User: The site I'm looking at features a cysteine, followed by a proline, in a loop beside a helical surface. The target is a TusA family sulfurtransferase from Thiomicrospira, and the binder is a nanobody.

Target: MFEVDLRGLVCPMPLIRLKKVLVEQRDVAEFKLLLSDRGALKDVPAFCHQAGLDAEVSKDEETLIIWVKRRQNTIEQDKI

Starting nanobody: QVQLQESGGGLVQAGGSLRLSCAASGRTGGLDLMGWFRQAPGKEREFVATVLWFSGSPVYADFVKGRFTLSRDNAKNMVYLQMNSLKPEDTAVYYCGASLDLEGYNSPSGVDYWGQGTQVTVSS

Structure prediction before any mutation:
């Protein structure tokens, strides 16, 4: 599991940062995104759907959280 | 490859409105961004507005300040720029741009495909 703090970032910066982390951490299967921009609730799941990743929205106290998970045998190098 | 075709430019009085359209054709499945840039004579091309292709979420340059609205018709591979409260300083050639990457979403250097441009002239 890899935690990514994206609080304070607004569209499109959460996705730009997520894409970089996905490339840099290729052997990590699960990412915990910490967010403050509610626009990410639309953008991150939509990106994940297109990229073949699973996204699950949750909340821990006051923090918006999206869990991003790689699908087994479906990760493509050139998709991101 | 992706081909982009703009339309909707013209001459309008200050305070008026115009709606620009851009049609994308070809291999559009890999696009991350589509949107608008502009270039006034003697100036560098600058970011106006782009939309995240997969979600439809727009990003605007600061000078837009609610005057322009970018929208996407996903079924038709179209983006539209509704420009209201136009000012003489909005006079420029407006270019549709598309990118395969989110990096440089607000930079001409990040654009992979350009349209030919459409002239917008705002008279005082």
């Amino acid at each position: 599991m890899f935690e990514v703090d994206l609080r304070g970032l607004v569209c499109p910066m959460p996705l730009i940062r997520l894409k970089k982390v996905l490339v840099e951490q290729r052997d990590v299967a699960e990412f915990k995104l910490l967010l403050s921009d509610r626009g990410a609730l639309k953008d991150v799941p939509a990106f994940c759907h297109q990229a073949g990743l699973d996204a699950e929205v949750s909340k821990d106290e006051e923090t918006l959280i999206i869990w991003v998970k790689r699908r087994q045998n479906t990760i493509e190098q050139d998709k991101i | 490859q992706v081909q982009l075709q703009e339309s909707g430019g013209g001459l309008v009085q200050a305070g008026g409105s115009l709606r620009l359209s851009c049609a994308a054709s070809g291999r559009t499945g890999g696009l991350d961004l589509m949107g608008w840039f502009r270039q006034a004579p003697g100036k560098e091309r600058e970011f106006v507005a782009t939309v995240l292709w997969f979600s439809g979420s727009p990003v605007y340059a600061d000078f837009v300040k609610g005057r322009f609205t970018l929208s996407r018709d996903n079924a038709k591979n179209m983006v539209y720029l509704q420009m209201n409260s136009l000012k003489p300083e909005d006079t420029a050639v407006y270019y549709c741009g598309a990118s395969l990457d989110l990096e440089g979403y607000n930079s001409p250097s990040g654009v992979d495909y350009w349209g030919q441009g459409t002239q917008v002239t705002v008279s005082s």

How do they fit together?

Advisor: Every structure and binding verdict here is predicted from a modelled interface, not measured. Numbering is sequential along each chain, not an antibody scheme. The nanobody's CDR2 covers the target's Cys11 and Pro12 and reaches Lys42, Asp43 and nearby helical residues. CDR3 lies against Pro12, Leu15, Ile16 and Lys20, while CDR1 reaches Lys19.

User: The nanobody's Phe54, in CDR2, rests against the target's Leu15, Ala46, Phe47 and Gln50. Would F54V be a step backward?

Advisor: No, a predicted step forward. Valine gives up Leu15 but keeps the other three, so a compact hydrophobic group may fit this helical surface more comfortably. This mutant becomes the working design.

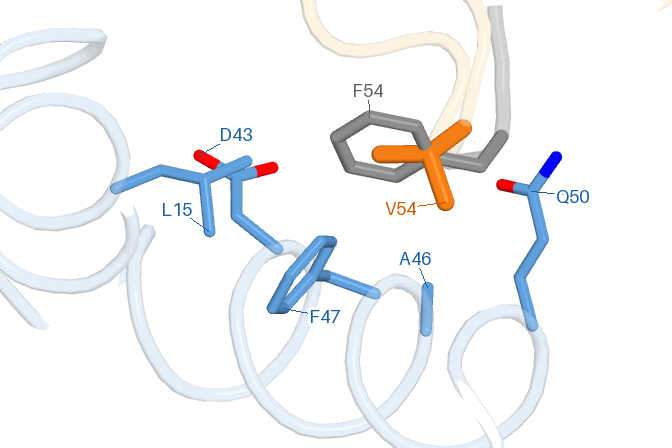
F54V near the target's Leu15, Ala46, Phe47 and Gln50, with the old side chain gray, the new one orange and target residues blue. These views use one predicted model apiece and draw its polar contacts as dashes; a bond that most other predictions lack is treated as absent in the text.

User: Val59, in CDR2, touches the target's Cys11. Rate V59D as positive, negative or null for affinity.

Advisor: Strongly negative, by prediction. No reliable binding arrangement emerges, probably because a charge tucked against the cysteine loop sheds water without gaining a partner. Val59 stays.

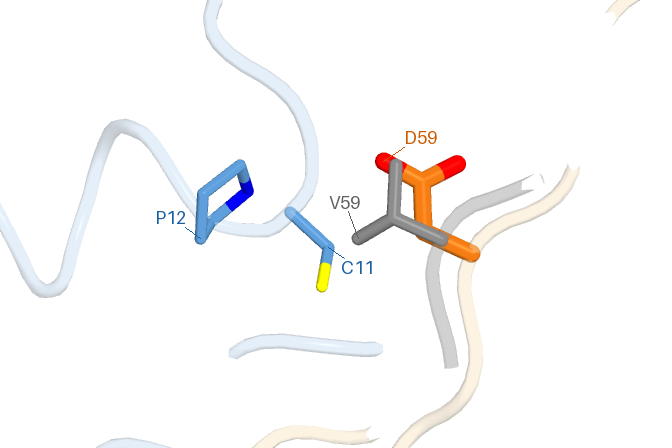
V59D beside the target's Cys11 and Pro12.

User: Leu52, in CDR2, sits against the target's Cys11 and Pro12. Which way does L52I shift affinity?

Advisor: Neither way; predicted affinity is about unchanged. Isoleucine covers the same two residues, apparently offering equivalent hydrophobic bulk. The working design keeps leucine.

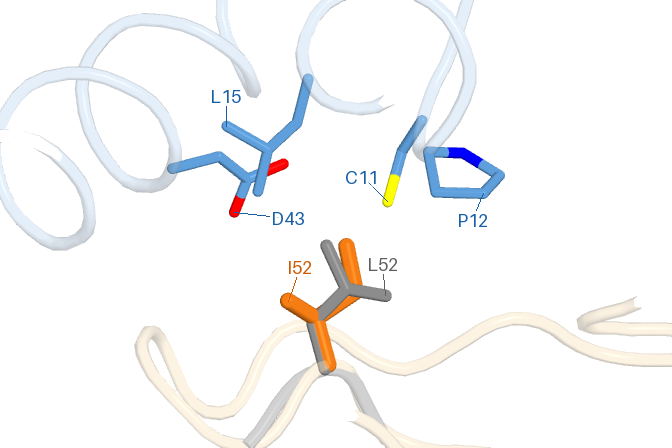
L52I with the target's Cys11, Pro12, Leu15 and Asp43.

User: With L52T at that same contact, does the mutant bind less or more avidly than the working design?

Advisor: Much less avidly, the prediction says, and it finds no convincing pose. Threonine branches like isoleucine but is shorter and polar, so it likely covers the loop poorly. It is set aside.

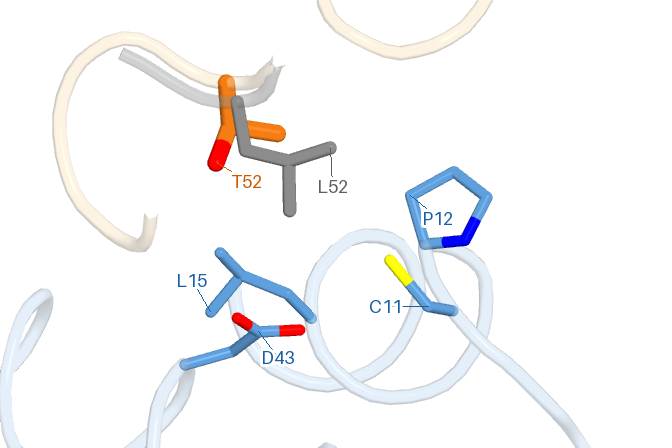
L52T overlaid on the working design's pose, near the target's Cys11 and Pro12.

User: Asp32 in CDR1 forms a salt bridge with the target's Lys19, Ser57 in CDR2 hydrogen-bonds to Asp43, and Tyr105 in CDR3 touches Pro12 and Ile16. Are D32K, S57Y and Y105P together likely to reinforce the interaction?

Advisor: No, it is predicted to be badly undermined, and the complex is too uncertain to read. Lysine could repel Lys19, tyrosine could crowd Asp43, and proline removes an aromatic surface, but this mutant cannot separate those effects. None is kept.

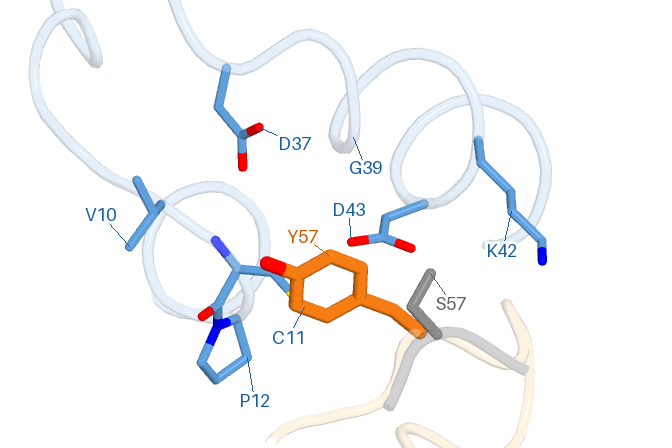
S57Y overlaid on the working design's pose, near the target's Gly39, Lys42 and Asp43.

User: Leu102, in CDR3, lies on the target's Leu15 and Ile16. Is L102H neutral for binding?

Advisor: No, it is predicted to be very detrimental, with no dependable fit. A polar, rigid ring probably suits these two aliphatic side chains poorly. Leu102 remains.

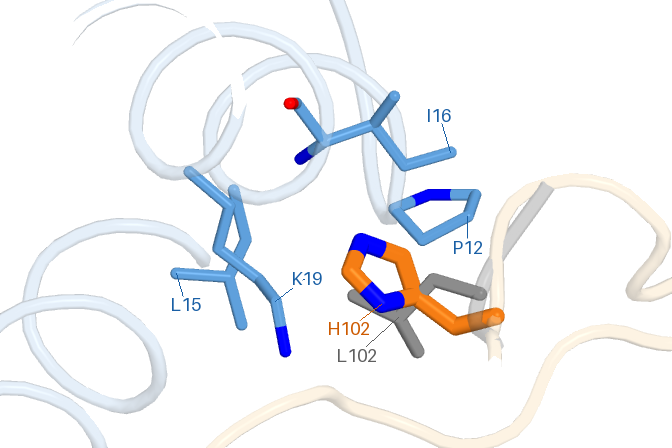
L102H overlaid on the working design's pose, near the target's Leu15, Ile16 and Lys19.

User: Would L52V, L102I and Y105L together set the binder back? The original residues cover the target's Cys11, Pro12, Leu15 and Ile16 between them.

Advisor: Yes, predicted binding worsens sharply, and no trustworthy pose remains. All three replacements are hydrophobic, which suggests that size and shape matter too, though none can be singled out. The working design stands.

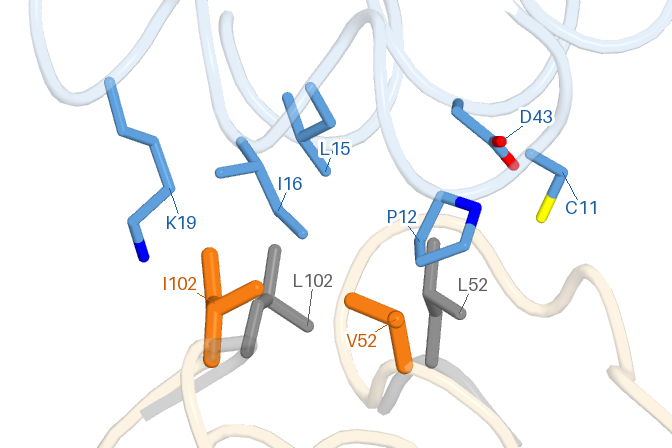
L102I and L52V overlaid on the working design's pose, near the target's Cys11, Pro12, Leu15 and Ile16.

User: How would you rate Y105P alone, replacing the ring that touches the target's Pro12 and Ile16?

Advisor: Strongly negative for predicted affinity, without a credible complex. Proline likely loses the ring's packing and may distort CDR3. This substitution is enough to account for the earlier triple mutant's loss, though that doesn't clear D32K or S57Y. Tyrosine stays.

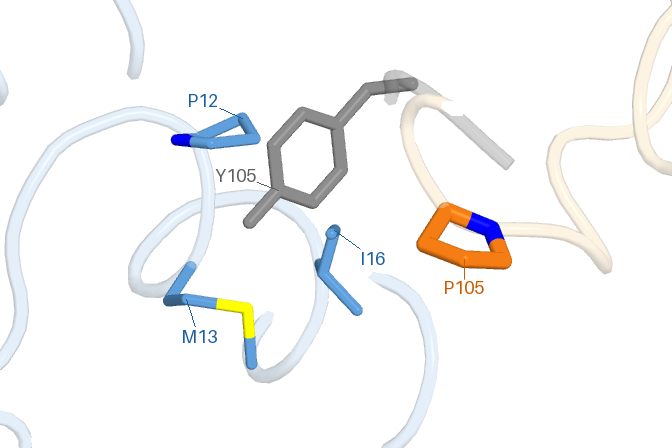
Y105P overlaid on the working design's pose, near the target's Pro12, Met13 and Ile16.

User: Asp32 pairs with the target's Lys19, Ser99 in CDR3 has no lasting target contact, and Leu102 touches Leu15 and Ile16. Where do D32E, S99Q and L102M together take affinity?

Advisor: Upward, by prediction. Glu32 keeps the salt bridge, Met102 keeps both hydrophobic partners, and Gln99 makes no consistent contact. Longer, flexible side chains may reach their partners more easily, but the contacts don't explain the gain or show which substitution earns it. All three enter the working design.

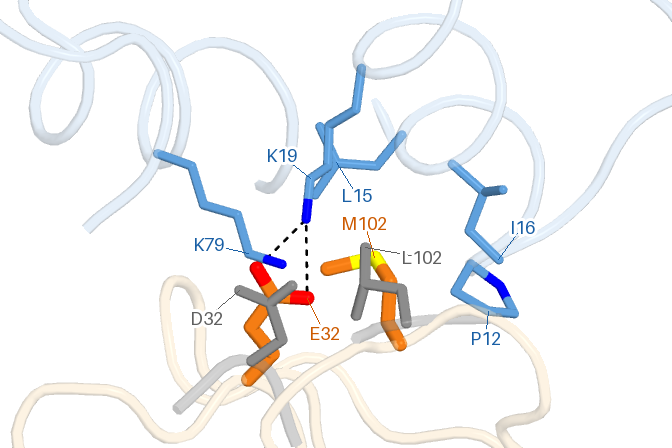
L102M and D32E with the target's Leu15, Ile16 and Lys19.

User: Glu32 now pairs with the target's Lys19. Does the E32I mutant bind less or more avidly?

Advisor: Far less avidly, in the model. Isoleucine makes no stable contact, and the nanobody's Glu103 also loses its bridge to Lys20, although Leu52 picks up Leu15. An acid facing Lys19 seems to help hold this side of the interface. Glu32 is retained.

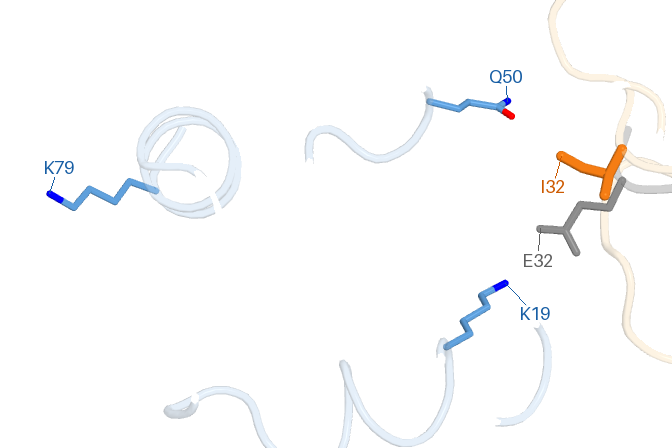
E32I with the target's Lys19, Gln50 and Lys79.

User: Val59 currently touches the target's Cys11 and Pro12. Is V59A likely to reinforce the interaction?

Advisor: Yes, it is predicted to be reinforced. Alanine touches only Cys11, but the nanobody's Leu52 gains Leu15 and its Asp101 forms a salt bridge with Lys19. A smaller nonpolar group may let the binder settle better, without the cost of aspartate's charge. Ala59 joins the working design.

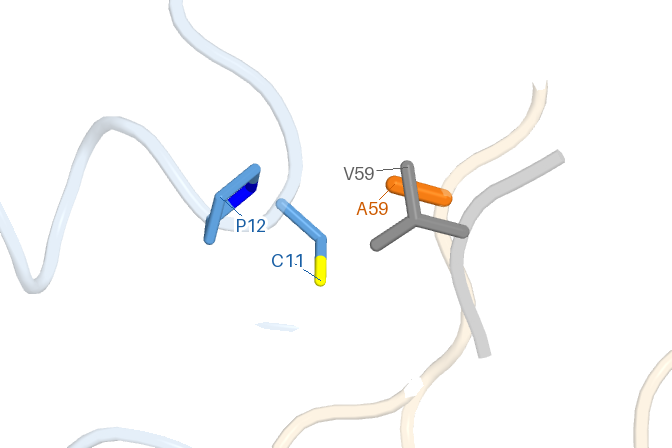
V59A beside the target's Cys11 and Pro12.

User: Leu52 now contacts the target's Cys11, Pro12, Leu15 and Asp43, Gly56 in CDR2 grazes Lys42, and Tyr105 rests on Pro12. Is combining L52M, G56F and Y105W neutral?

Advisor: No, it is predicted to be highly detrimental. Met52 and Trp105 keep those partners, while Phe56 finds no lasting one. Elsewhere, Val54 loses the target's Gln50, Met102 loses Lys19 and Glu103 loses Lys20. Added bulk may shift the binder, but the responsible substitution is unclear. All are dropped.

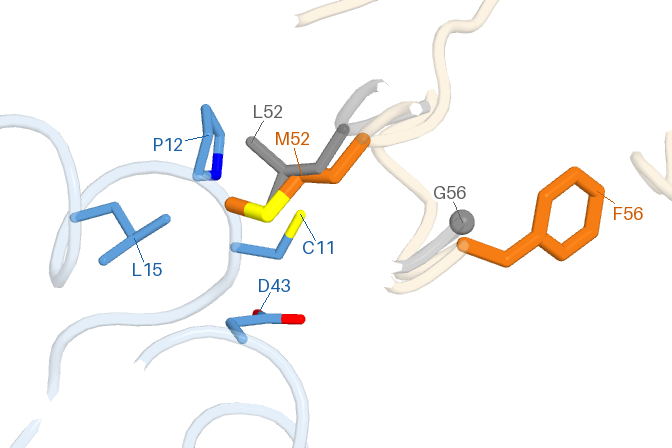
L52M and G56F with the target's Cys11, Pro12, Leu15 and Asp43.

User: Would Y105N, at that contact with the target's Pro12, be a step backward?

Advisor: Yes, a large predicted one, leaving no well-defined pose. Aromatic rings pack well against proline, and a small polar amide probably cannot replace that surface. Tyr105 stays.

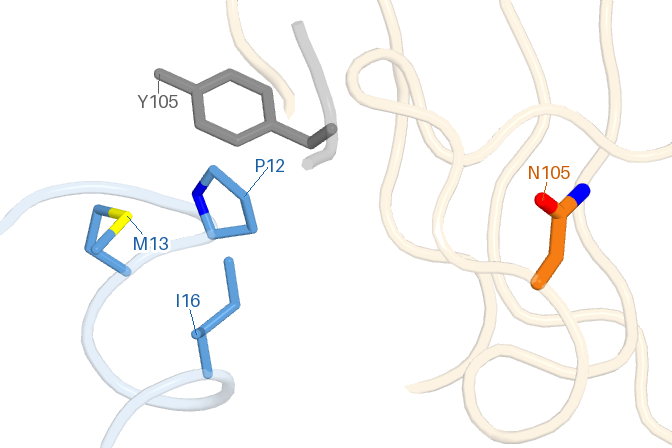
Y105N overlaid on the working design's pose, near the target's Pro12, Met13 and Ile16.

User: Asn106, in CDR3, has no regular contact with the target. Is N106D positive, negative or null?

Advisor: Null for predicted affinity. Aspartate finds no partner either. The bridge from the nanobody's Asp101 to Lys19 disappears, suggesting that it is dispensable. Asn106 is kept.

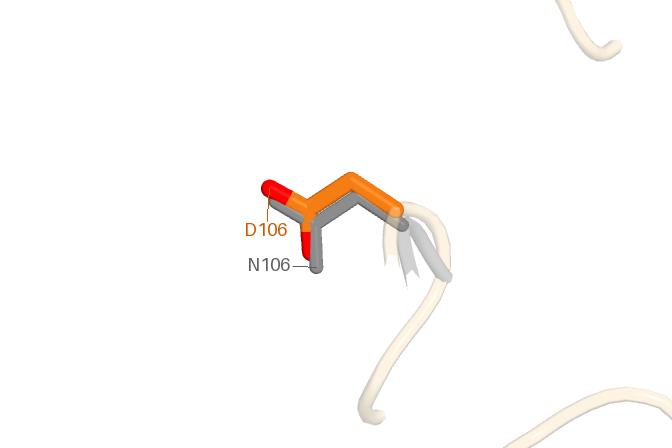
N106D, with no target residue close enough to draw.

User: Ser109, also in CDR3, makes no sustained target contact. Which way does S109E move affinity?

Advisor: Neither way, by prediction. Glutamate stays clear of the target, so its charge presumably has nothing to pair with. The working design is unchanged.

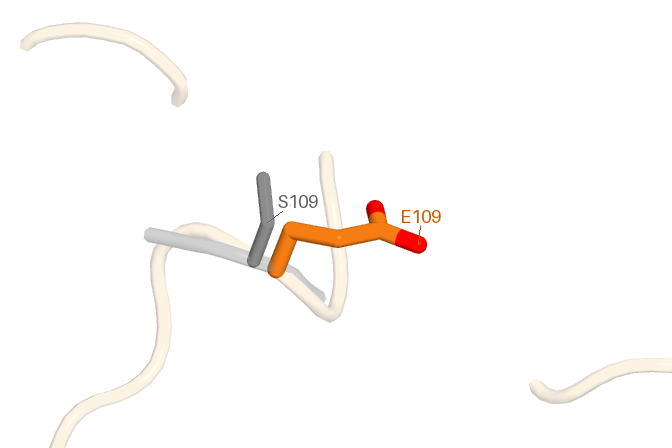
S109E, with no target residue near enough to show.

User: Met34, in CDR1, lacks a persistent target contact. Does M34V bind less or more avidly?

Advisor: About equally avidly, in the model. Valine also stays off the target. The nanobody's Glu103 loses its bridge to Lys20, apparently at little cost. Met34 remains.

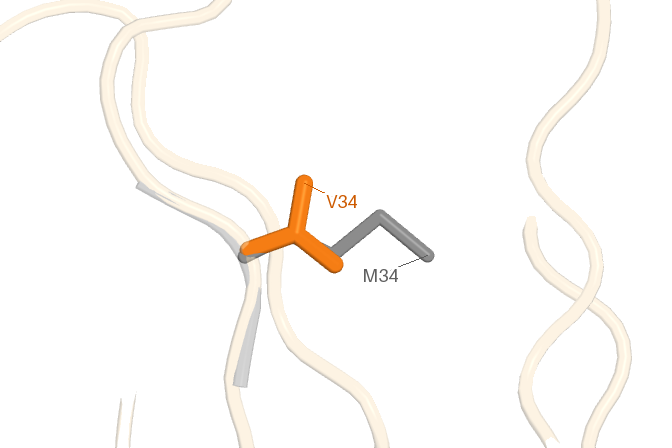
M34V, with no target residue within drawing range.

User: Ala59 touches the target's Cys11. Is A59S likely to reinforce the interaction?

Advisor: No, it is predicted to be undermined. Serine still touches Cys11 and adds a hydrogen bond to its backbone, while Asp101 loses its bridge to Lys19. The new bond may not repay the cost of removing water from a hydroxyl, echoing aspartate's more severe result. Alanine stays.

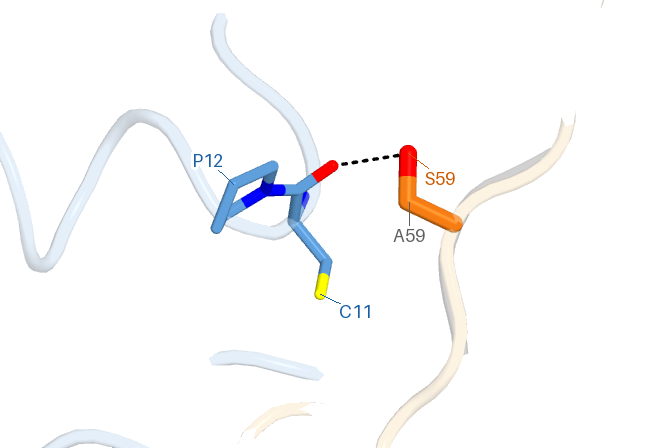
A59S beside the target's Cys11 and Pro12.

User: Which design is best overall?

Advisor: The one carrying D32E, F54V, V59A, S99Q and L102M. It is predicted to bind far better than the start, with moderate confidence in its interface.

Final nanobody: QVQLQESGGGLVQAGGSLRLSCAASGRTGGLELMGWFRQAPGKEREFVATVLWVSGSPAYADFVKGRFTLSRDNAKNMVYLQMNSLKPEDTAVYYCGAQLDMEGYNSPSGVDYWGQGTQVTVSS

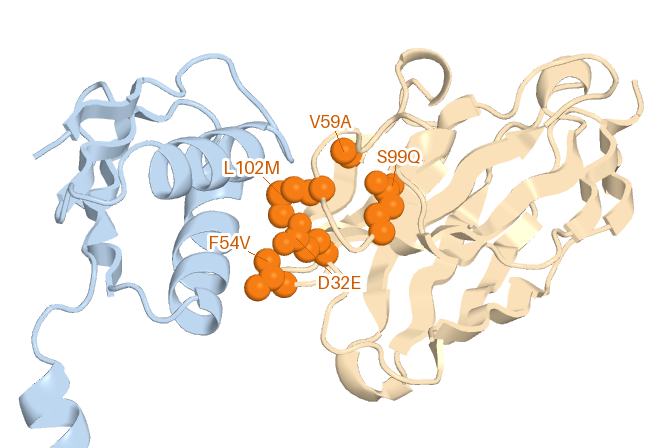
The final complex, with the target pale blue, the binder pale orange and side chains that differ from the start as orange spheres.

User: What does this target want from a binder?

Advisor: The predictions favor closely fitted nonpolar cover for the target's Cys11, Pro12, Leu15 and Ile16. On the nanobody, that means leucine or isoleucine at 52, a small alanine at 59, methionine or leucine at 102, and tyrosine at 105. At 54, valine is preferred to phenylalanine against the target's Ala46 and Gln50.

Around that patch, they favor an acid at 32 facing the target's Lys19, while the bridges from the binder's Asp101 and Glu103 look less essential. Ser55 and Ser57 hydrogen-bond to the target's Asp43, and Ser55 also to Lys42 through a backbone bond, though neither serine is tested alone.

The predictions argue against polar or charged replacements at 52, 59 and 102, proline or asparagine at 105, and losing the acid at 32. Extra negative charge away from the interface brings no predicted gain.